# Minibinder design against a MOSC domain protein

The target is a MOSC domain-containing protein from a Rhodospirillaceae bacterium.

Target sequence: MIKGRVVSLFTTPNGANKMISANHLSCVAGKGIEGDRYALGTGTYSKKPEPGRQLTIIEIEELEALKDHTNISCLPEQCRRNVISEGIRLNDLIGKIISIGTVQLRVHRLCQPCGYLEGKLKKPGLKDALWDKGGVRCEVLNDGKIMVENDISLVE

Starting binder, 64 residues: GMTREEYIKEAFKLQEKYPQEFIEFVEKEGGDAAEDDIMENESEGEVSDPTYKVLKKFVKKKLN

Predicted complex (target, then binder):
């Protein structure tokens, strides 16, 4: 049985602002994370909801492998994902439903790194090194709270 | 002429070649709204109409 764990959590009210560390995320079905830029409607597609943009997850193992294999450092707060996971292979779960604590999420697609962030961090090679390793985009299926150390598991 | 999709692809190709110049142009011409849009949507291959205008302007500047 595949079972992961939440390492850390982040949100931001604005895409240009740095990510803010949090002890919990308040999730709302069909909207995403309260206080996060997508759920607040401050993003480009906020008036035209797209479910696969509600919550993002990246494996800490991918950030660790990046540093080990390329000597490029991308810290959890720099990668601009909401949930940092440990112990679960997210790329294998596209199309599936997972739970984090009491919150169920549909895993829609890979969340690819962007060149703009690479440029802002001044870390040449980051985009290529994290290609297909940048985590996943998810849809929030029910209300609830995600907390640090919550279990992450496959539902279907 | 070039399509919207072709301008967007060319803009991000030029970003790879001139990353700091691209960032400075986006900050100046589009501000926080354009930066937010690009950070959220570059990997999806889409941008809003206001951001598209900024990208098109950058492409025309670099190809001229």
């Amino acid at each position: 049985m595949i079972k992961g764990r939440v390492v850390s959590l982040f949100t931001t009210p604005n895409g240009a602002n740095k990510m803010i560390s949090a002890n919990h995320l308040s999730c709302v079905a069909g909207k995403g994370i309260e206080g996060d830029r997508y759920a607040l409607g401050t993003g480009t597609y906020s008036k035209k909801p797209e479910p696969g943009r509600q919550l993002t997850i990246i494996e800490i193992e991918e950030l660790e492998a990046l540093k080990d294999h390329t000597n490029i450092s991308c810290l959890p707060e720099q990668c601009r994902r909401n949930v940092i996971s440990e112990g679960i292979r997210l790329n294998d779960l596209i199309g599936k439903i997972i739970s984090i604590g009491t919150v169920q999420l549909r895993v829609h697609r890979l969340c690819q790194p962007c060149g703009y962030l690479e440029g802002k961090l001044k870390k040449p090679g980051l985009k290529d090194a994290l290609w297909d390793k940048g985590g996943v985009r998810c849809e929030v299926l029910n209300d609830g709270k995600i907390m640090v150390e919550n279990d992450i598991s496959l539902v279907e | 002429g070039m399509t919207r999709e072709e301008y967007i692809k060319e803009a991000f190709k030029l970003q790879e070649k001139y990353p700091q110049e691209f960032i400075e142009f986006v900050e100046k011409e589009g501000g926080d709204a354009a930066e937010d849009d690009i950070m959220e949507n570059e990997s999806e291959g889409e941008v809003s109409d206001p951001t598209y205008k900024v990208l098109k302007k950058f492409v025309k500047k670099k190809l001229n």

The site on the target includes the loop at N14 to A16, the stretch from T42 to K48, and a loop and helix running from Q112 to K122. Several arginines line it, among them R37, R53, R80, R109 and R137.

However plausible, the structures and binding effects here are predictions, not measurements. Each mutant is compared with its parent, the best design up to that point.

## 1. S to Q at position 48

Binder S48, in a loop, rests against target T44. Replacing it with Q is predicted to leave the binder neither more nor less potent. Q48 reaches target Y45 and S46, hydrogen bonding to the S46 backbone, but this apparently just trades one peripheral contact for another. S48 stays.

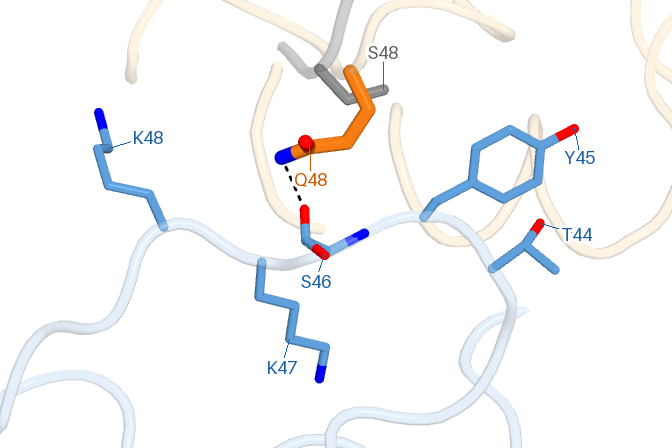
S to Q at position 48 near target T44, Y45 and S46, with the old side chain gray, the new one orange and target residues blue. In every panel, a dashed line is a polar contact in that particular model; the text follows the consensus of the predictions, so the two can differ.

## 2. I to R at position 38

Binder I38, in helix 3, lies against target Y116. With R here, the modelled hold on the target is far looser. The mutant has no reliable placement, so its contacts are unknown. A long, charged side chain probably cannot replace nonpolar packing on the ring, particularly on such a basic surface. I38 stays.

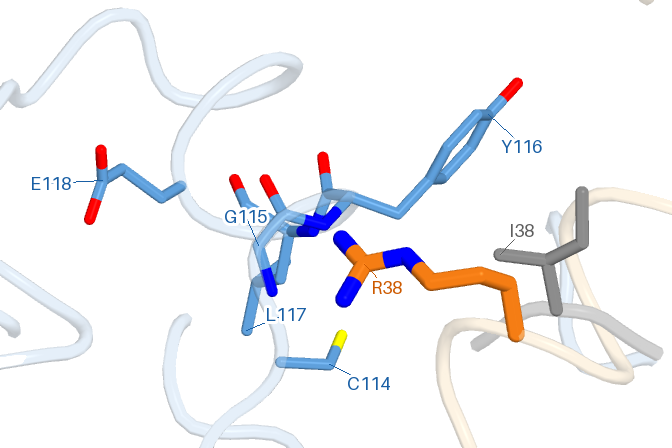
I to R at position 38, laid onto the parent's pose, near target Y116.

## 3. A to D at position 33, D to E at 36 and D to E at 49

Binder D36, in helix 3, hydrogen bonds to the backbone of target G15 and A16. Binder A33 (helix 3) and D49 (helix 4) have no steady contact. Together, the replacements make the binder superior to the parent in predicted binding.

E36 touches target G15 but lacks the hydrogen bonds, and D33 and E49 find no steady partner, so contacts do not explain the gain. Extra negative charge may suit the basic site, but no single replacement can be credited. All three carry forward.

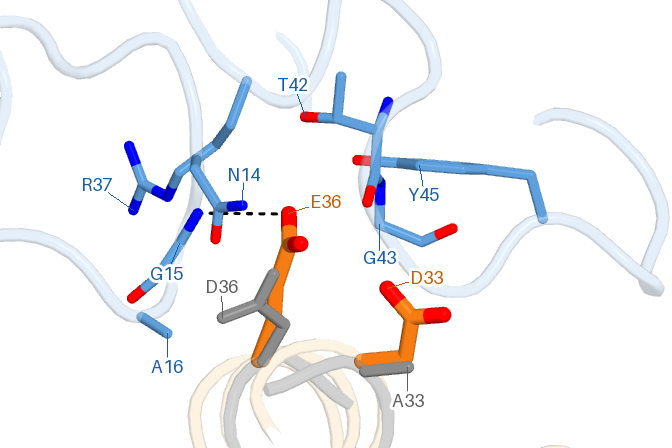
D to E at position 36 and A to D at 33, near target G15, A16 and G43.

## 4. D to E at position 32, E to V at 35 and E to Y at 40

All three positions are in binder helix 3. D32 touches target A16, and E35 hydrogen bonds to target Y116 and pairs with K120. E40 forms a salt bridge with target R37 and a backbone hydrogen bond to R53. Modelled in complex, this mutant is seemingly a weaker binder.

E32 adds contact with target N14, V35 merely leans on Y116, and Y40 meets target R37 and Y38, hydrogen bonding to the arginine. Losing the two salt bridges is a likely cost, though the effects cannot be separated. The parent is kept.

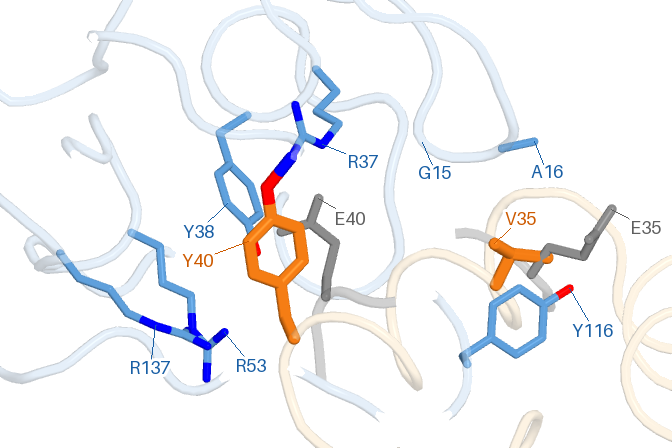
E to Y at position 40 and E to V at 35, near target R37, Y38 and Y116.

## 5. S to G at position 43

Binder S43, in the loop after helix 3, touches target Q112. G here renders the binder less potent in the prediction. It has no steady contact, and binder M39 loses touch with target R80. Glycine may make the loop too flexible, besides removing a little packing. S43 stays.

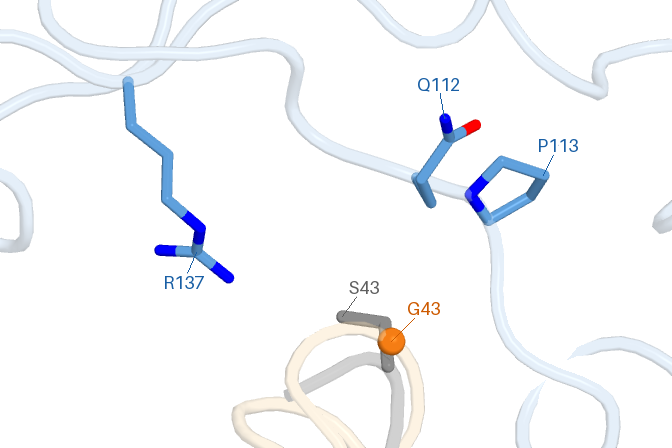
S to G at position 43, near target Q112 and P113.

## 6. S to L at position 43

The same binder serine, beside target Q112, now becomes L. The computed hold is neither tighter nor looser. L43 contacts target Q112, C114 and W131, but binder E40 loses its bonds to target R37 and R53, and binder Q15 leaves target G115. These changes may cancel out. S43 stays.

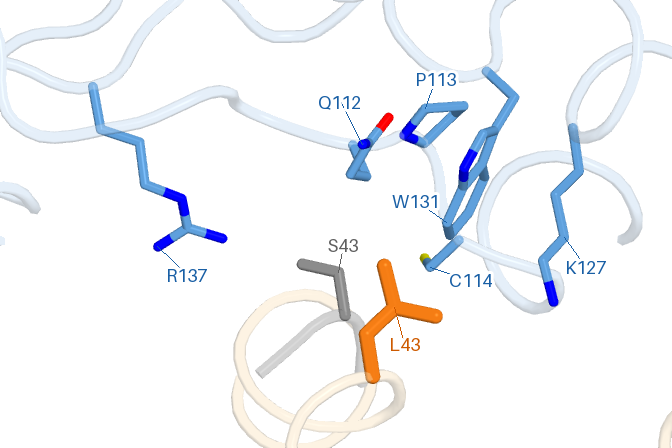
S to L at position 43, near target Q112, C114 and W131.

## 7. E to L at position 36

Binder E36 sits against target G15. L in its place presumably puts the binder on par with the parent in predicted binding. L36 touches target G15 and R37, while binder D32 loses contact with target A16. Position 36 does not appear to need a charge. E36 stays.

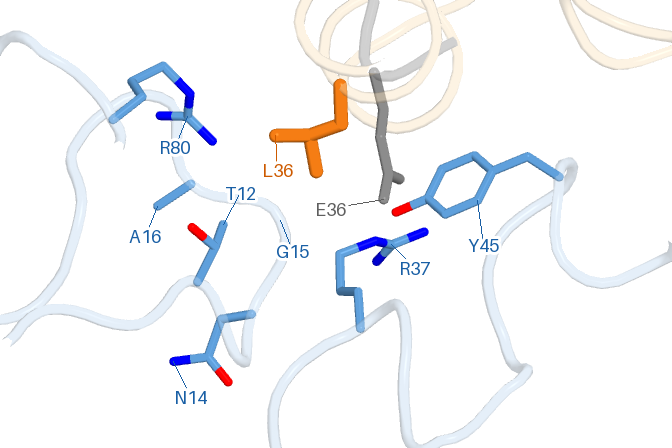
E to L at position 36, near target G15 and R37.

## 8. D to M at position 37

Binder D37, in helix 3, contacts target T44. The M mutant is modelled as a far weaker binder, and it cannot be placed on the target with confidence. One modest contact hardly explains this; the aspartate's charge or small size may help position the helix. D37 stays.

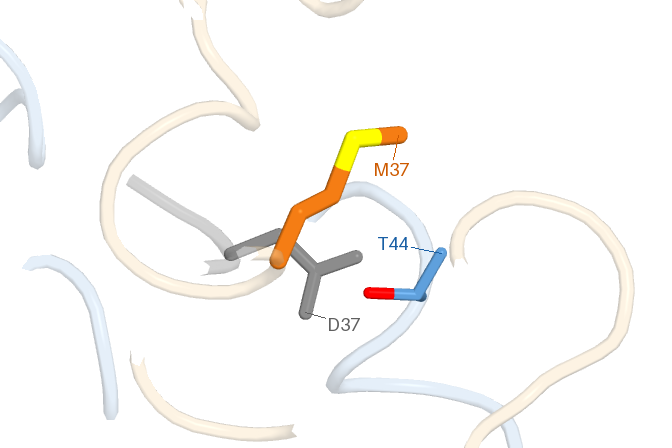
D to M at position 37, near target T44.

## 9. E to I at position 46

Binder E46, in the loop, touches target K47. Replacing it with I leaves predicted potency about the same. I46 has no steady contact, which suggests that the glutamate's contact with the lysine contributes little. E46 stays.

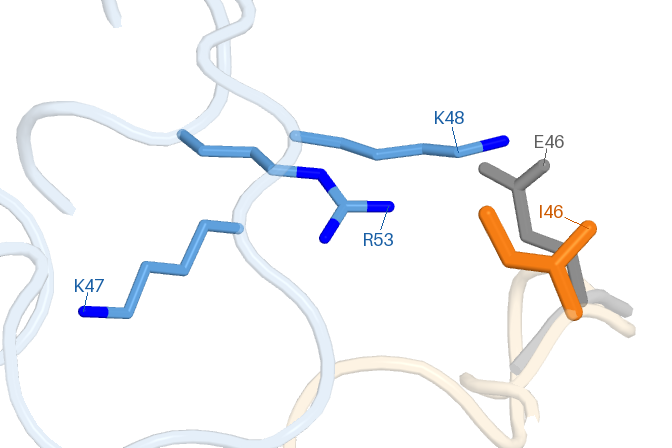
E to I at position 46, near target K47 and K48.

## 10. E to D at position 16

Binder E16, in helix 1, forms a salt bridge with target K127. Shortening it to D has no clear effect on the modelled hold. D16 keeps the bridge, while binder E42 loses its own to the same lysine. One acidic partner may be enough for K127. E16 stays.

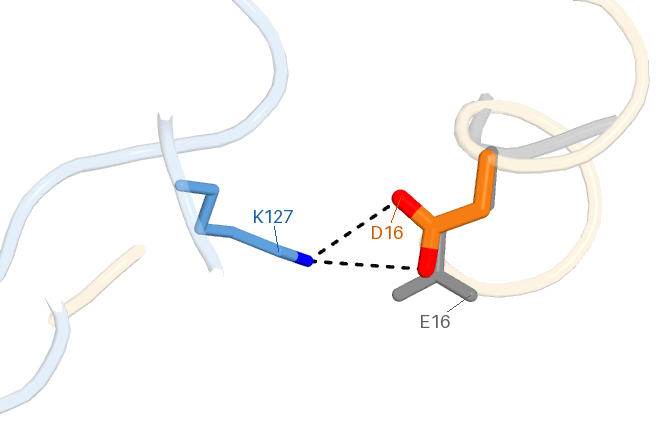
E to D at position 16, near target K127.

## 11. D to E at position 32

Binder D32 rests on target A16. Made on its own, the replacement with E is expected to bind on par with the parent. E32 keeps that contact and hydrogen bonds to target N14, and binder M39 gains contact with target K120. Either acid seems to fit, which points to positions 35 and 40 for the loss in mutant 4. D32 stays.

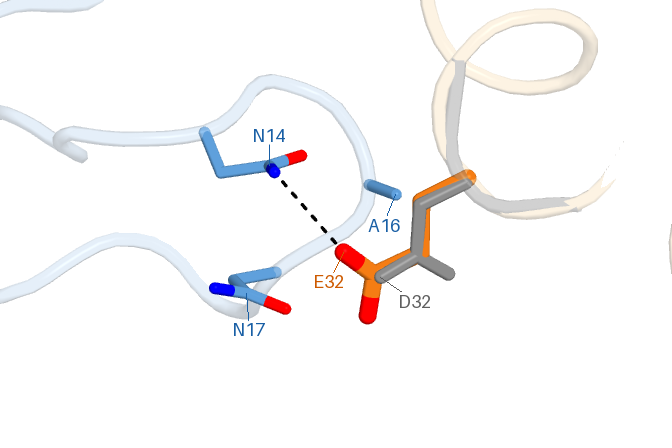
D to E at position 32, near target N14 and A16.

## 12. M to Y at position 39

Binder M39, in helix 3, lies against target R80 and Y116. Modelled with the target, the Y mutant is seemingly a stronger binder.

Y39 keeps both contacts and also reaches target L117. Binder D32 gains a hydrogen bond to target N14, while binder E42 loses its bridge to target K127. The broad, rigid ring probably fills this space better than methionine, and aromatic rings sit well against arginine. Y39 carries forward.

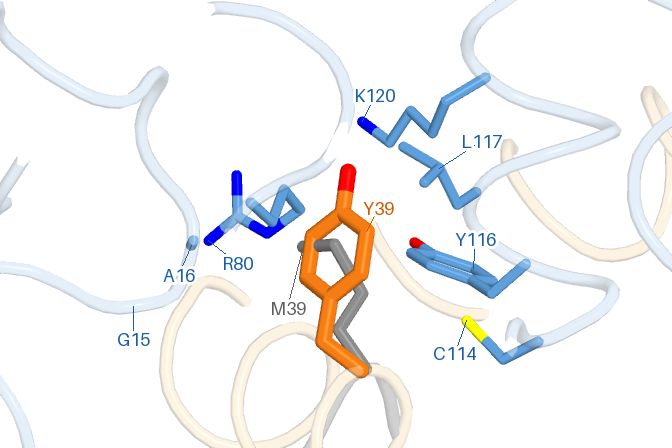
M to Y at position 39, near target R80, Y116 and L117.

## 13. P to Q at position 50

Binder P50, in helix 4, has no steady target contact. Q here renders the binder neither more nor less potent, as computed. Q50 touches and hydrogen bonds to target Y45, but a bond at the rim may gain little over one to water. P50 stays.

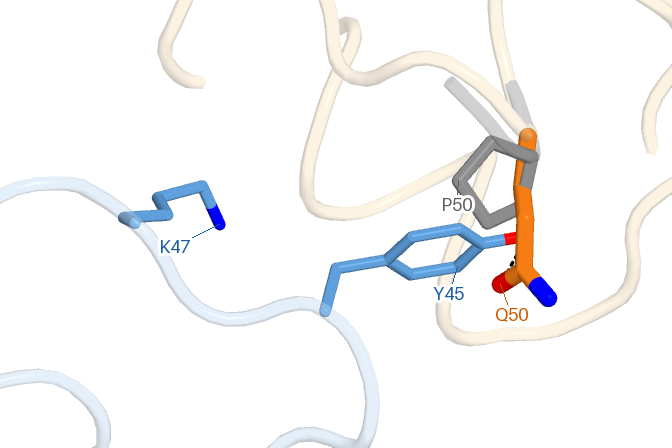
P to Q at position 50, near target Y45 and K47.

## 14. E to D at position 36

Binder E36, against target G15, returns to the starting D. The predicted hold is essentially unchanged. D36 touches target G15 and Y45 without regaining its original backbone hydrogen bonds. The position seems tolerant, making it an unlikely source of the gain in mutant 3. E36 stays.

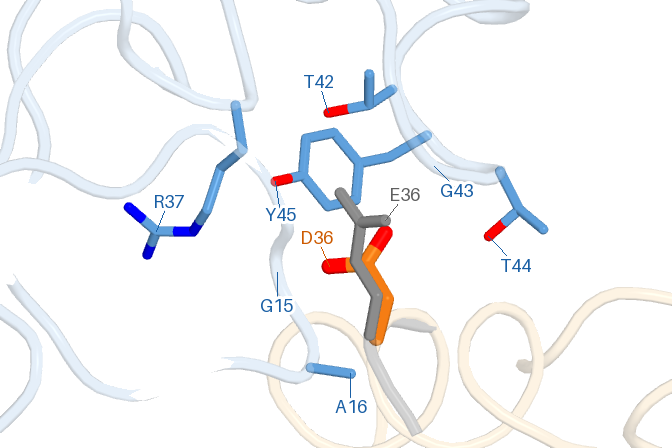
E to D at position 36, near target G15 and Y45.

## 15. E to Q at position 49

Binder E49 has no steady partner on the target. With Q, the binder is expected to match the parent. Q49 finds no partner either, so charge here probably matters little. That leaves D33 as a plausible, though untested, source of the gain in mutant 3. E49 stays.

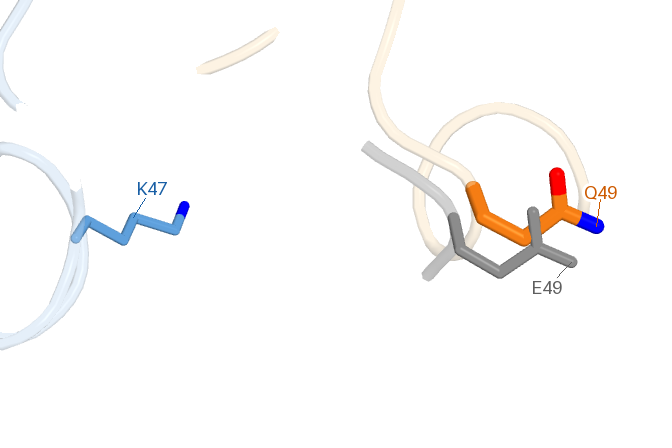
E to Q at position 49, near target K47.

## 16. V to H at position 26

Binder V26, in helix 2, sits against target Y116. The H mutant is modelled as a much weaker binder. H26 only grazes the ring, and binder Q15 loses its hydrogen bond to the Y116 backbone. A larger, polar side chain likely disturbs the snug nonpolar fit around this tyrosine. V26 stays.

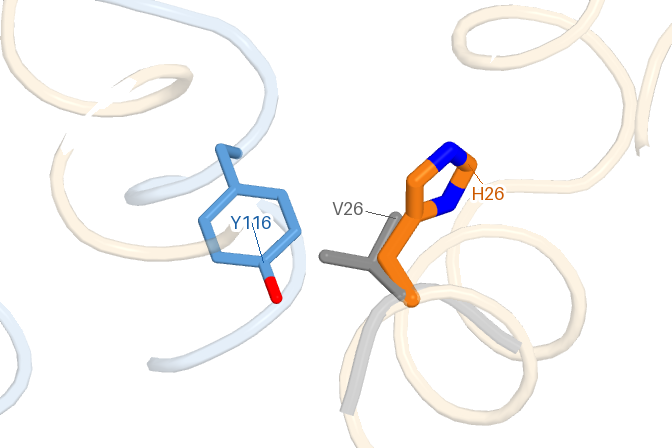
V to H at position 26, near target Y116.

## 17. I to G at position 38, N to H at 41 and E to M at 44

In binder helix 3, I38 contacts target Y116 and N41 hydrogen bonds to target R53. Binder E44, in the loop, forms salt bridges with target R109 and R137. The three replacements render the binder far less potent in the prediction.

No dependable pose emerges. The mutant removes nonpolar packing, alters a hydrogen-bonding group and deletes a charge, and any of these could be responsible. The parent is kept.

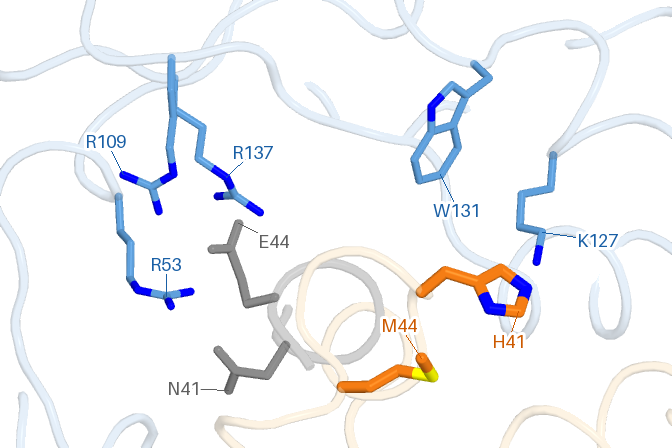
E to M at position 44 and N to H at 41, laid onto the parent's pose, near target R53, R109 and R137.

## 18. E to P at position 46

In the current parent, binder E46 has no steady target contact. With P here, the computed hold is tighter.

P46 only brushes target K48. Elsewhere, binder D37 gains contact with target T44, binder E40 with target Y45, and binder E42 takes over the bridge to target K127 from binder E16. Since isoleucine made no difference here, the benefit probably comes from proline stiffening the loop. P46 carries forward.

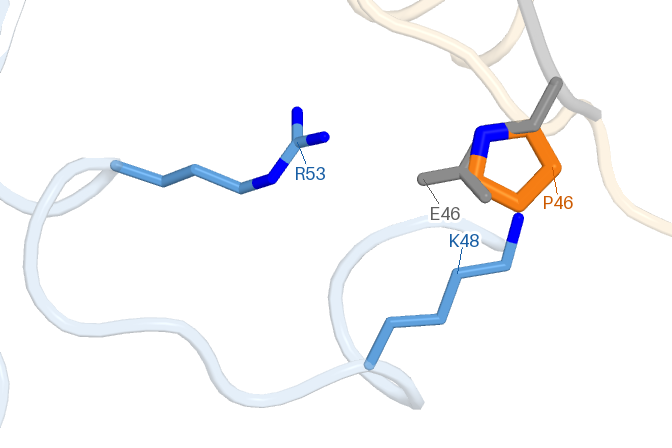
E to P at position 46, near target K48 and R53.

## The final design

Mutant 18 is the best overall. It carries D33, E36, Y39, P46 and E49, has a confidently modelled interface, and is predicted to bind far better than the starting design.

Final sequence: GMTREEYIKEAFKLQEKYPQEFIEFVEKEGGDDAEEDIYENESEGPVSEPTYKVLKKFVKKKLN

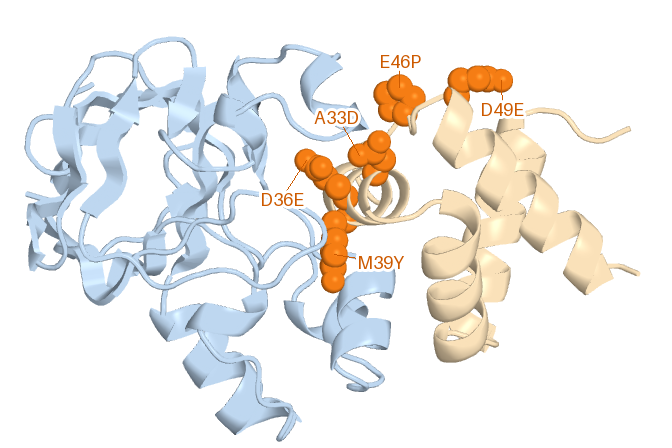
The final complex, with the target pale blue, the binder pale orange and side chains that differ from the start as orange spheres.

## What the target wants from a binder

The predictions favor a close nonpolar fit around target Y116, supplied by binder F22, I23, V26 and I38. An aromatic ring at binder position 39 extends this to target L117 while contacting R80. Binder Q15 and E42 hydrogen bond to the backbone of the same target helix.

Around this core, the models favor acids facing the target's basic residues. Binder E27 and E35 pair with target K120, E40 with R37 and R137, E42 with K127, and E44 with R109 and R137. Binder N41 hydrogen bonds to target R53. These roles rest on modelled contacts and combined replacements, since none of these positions is changed alone.

The predictions also favor keeping binder D37 beside target T44, and a restrained binder loop with proline at 46. Binder positions 16, 32, 36, 48, 49 and 50 tolerate the replacements tried, and extra rim contacts alone bring no predicted gain. The changes to avoid are large polar or charged side chains at 26 and 38, methionine at 37, glycine at 43, and removal of the acids that meet the target's arginines and lysines.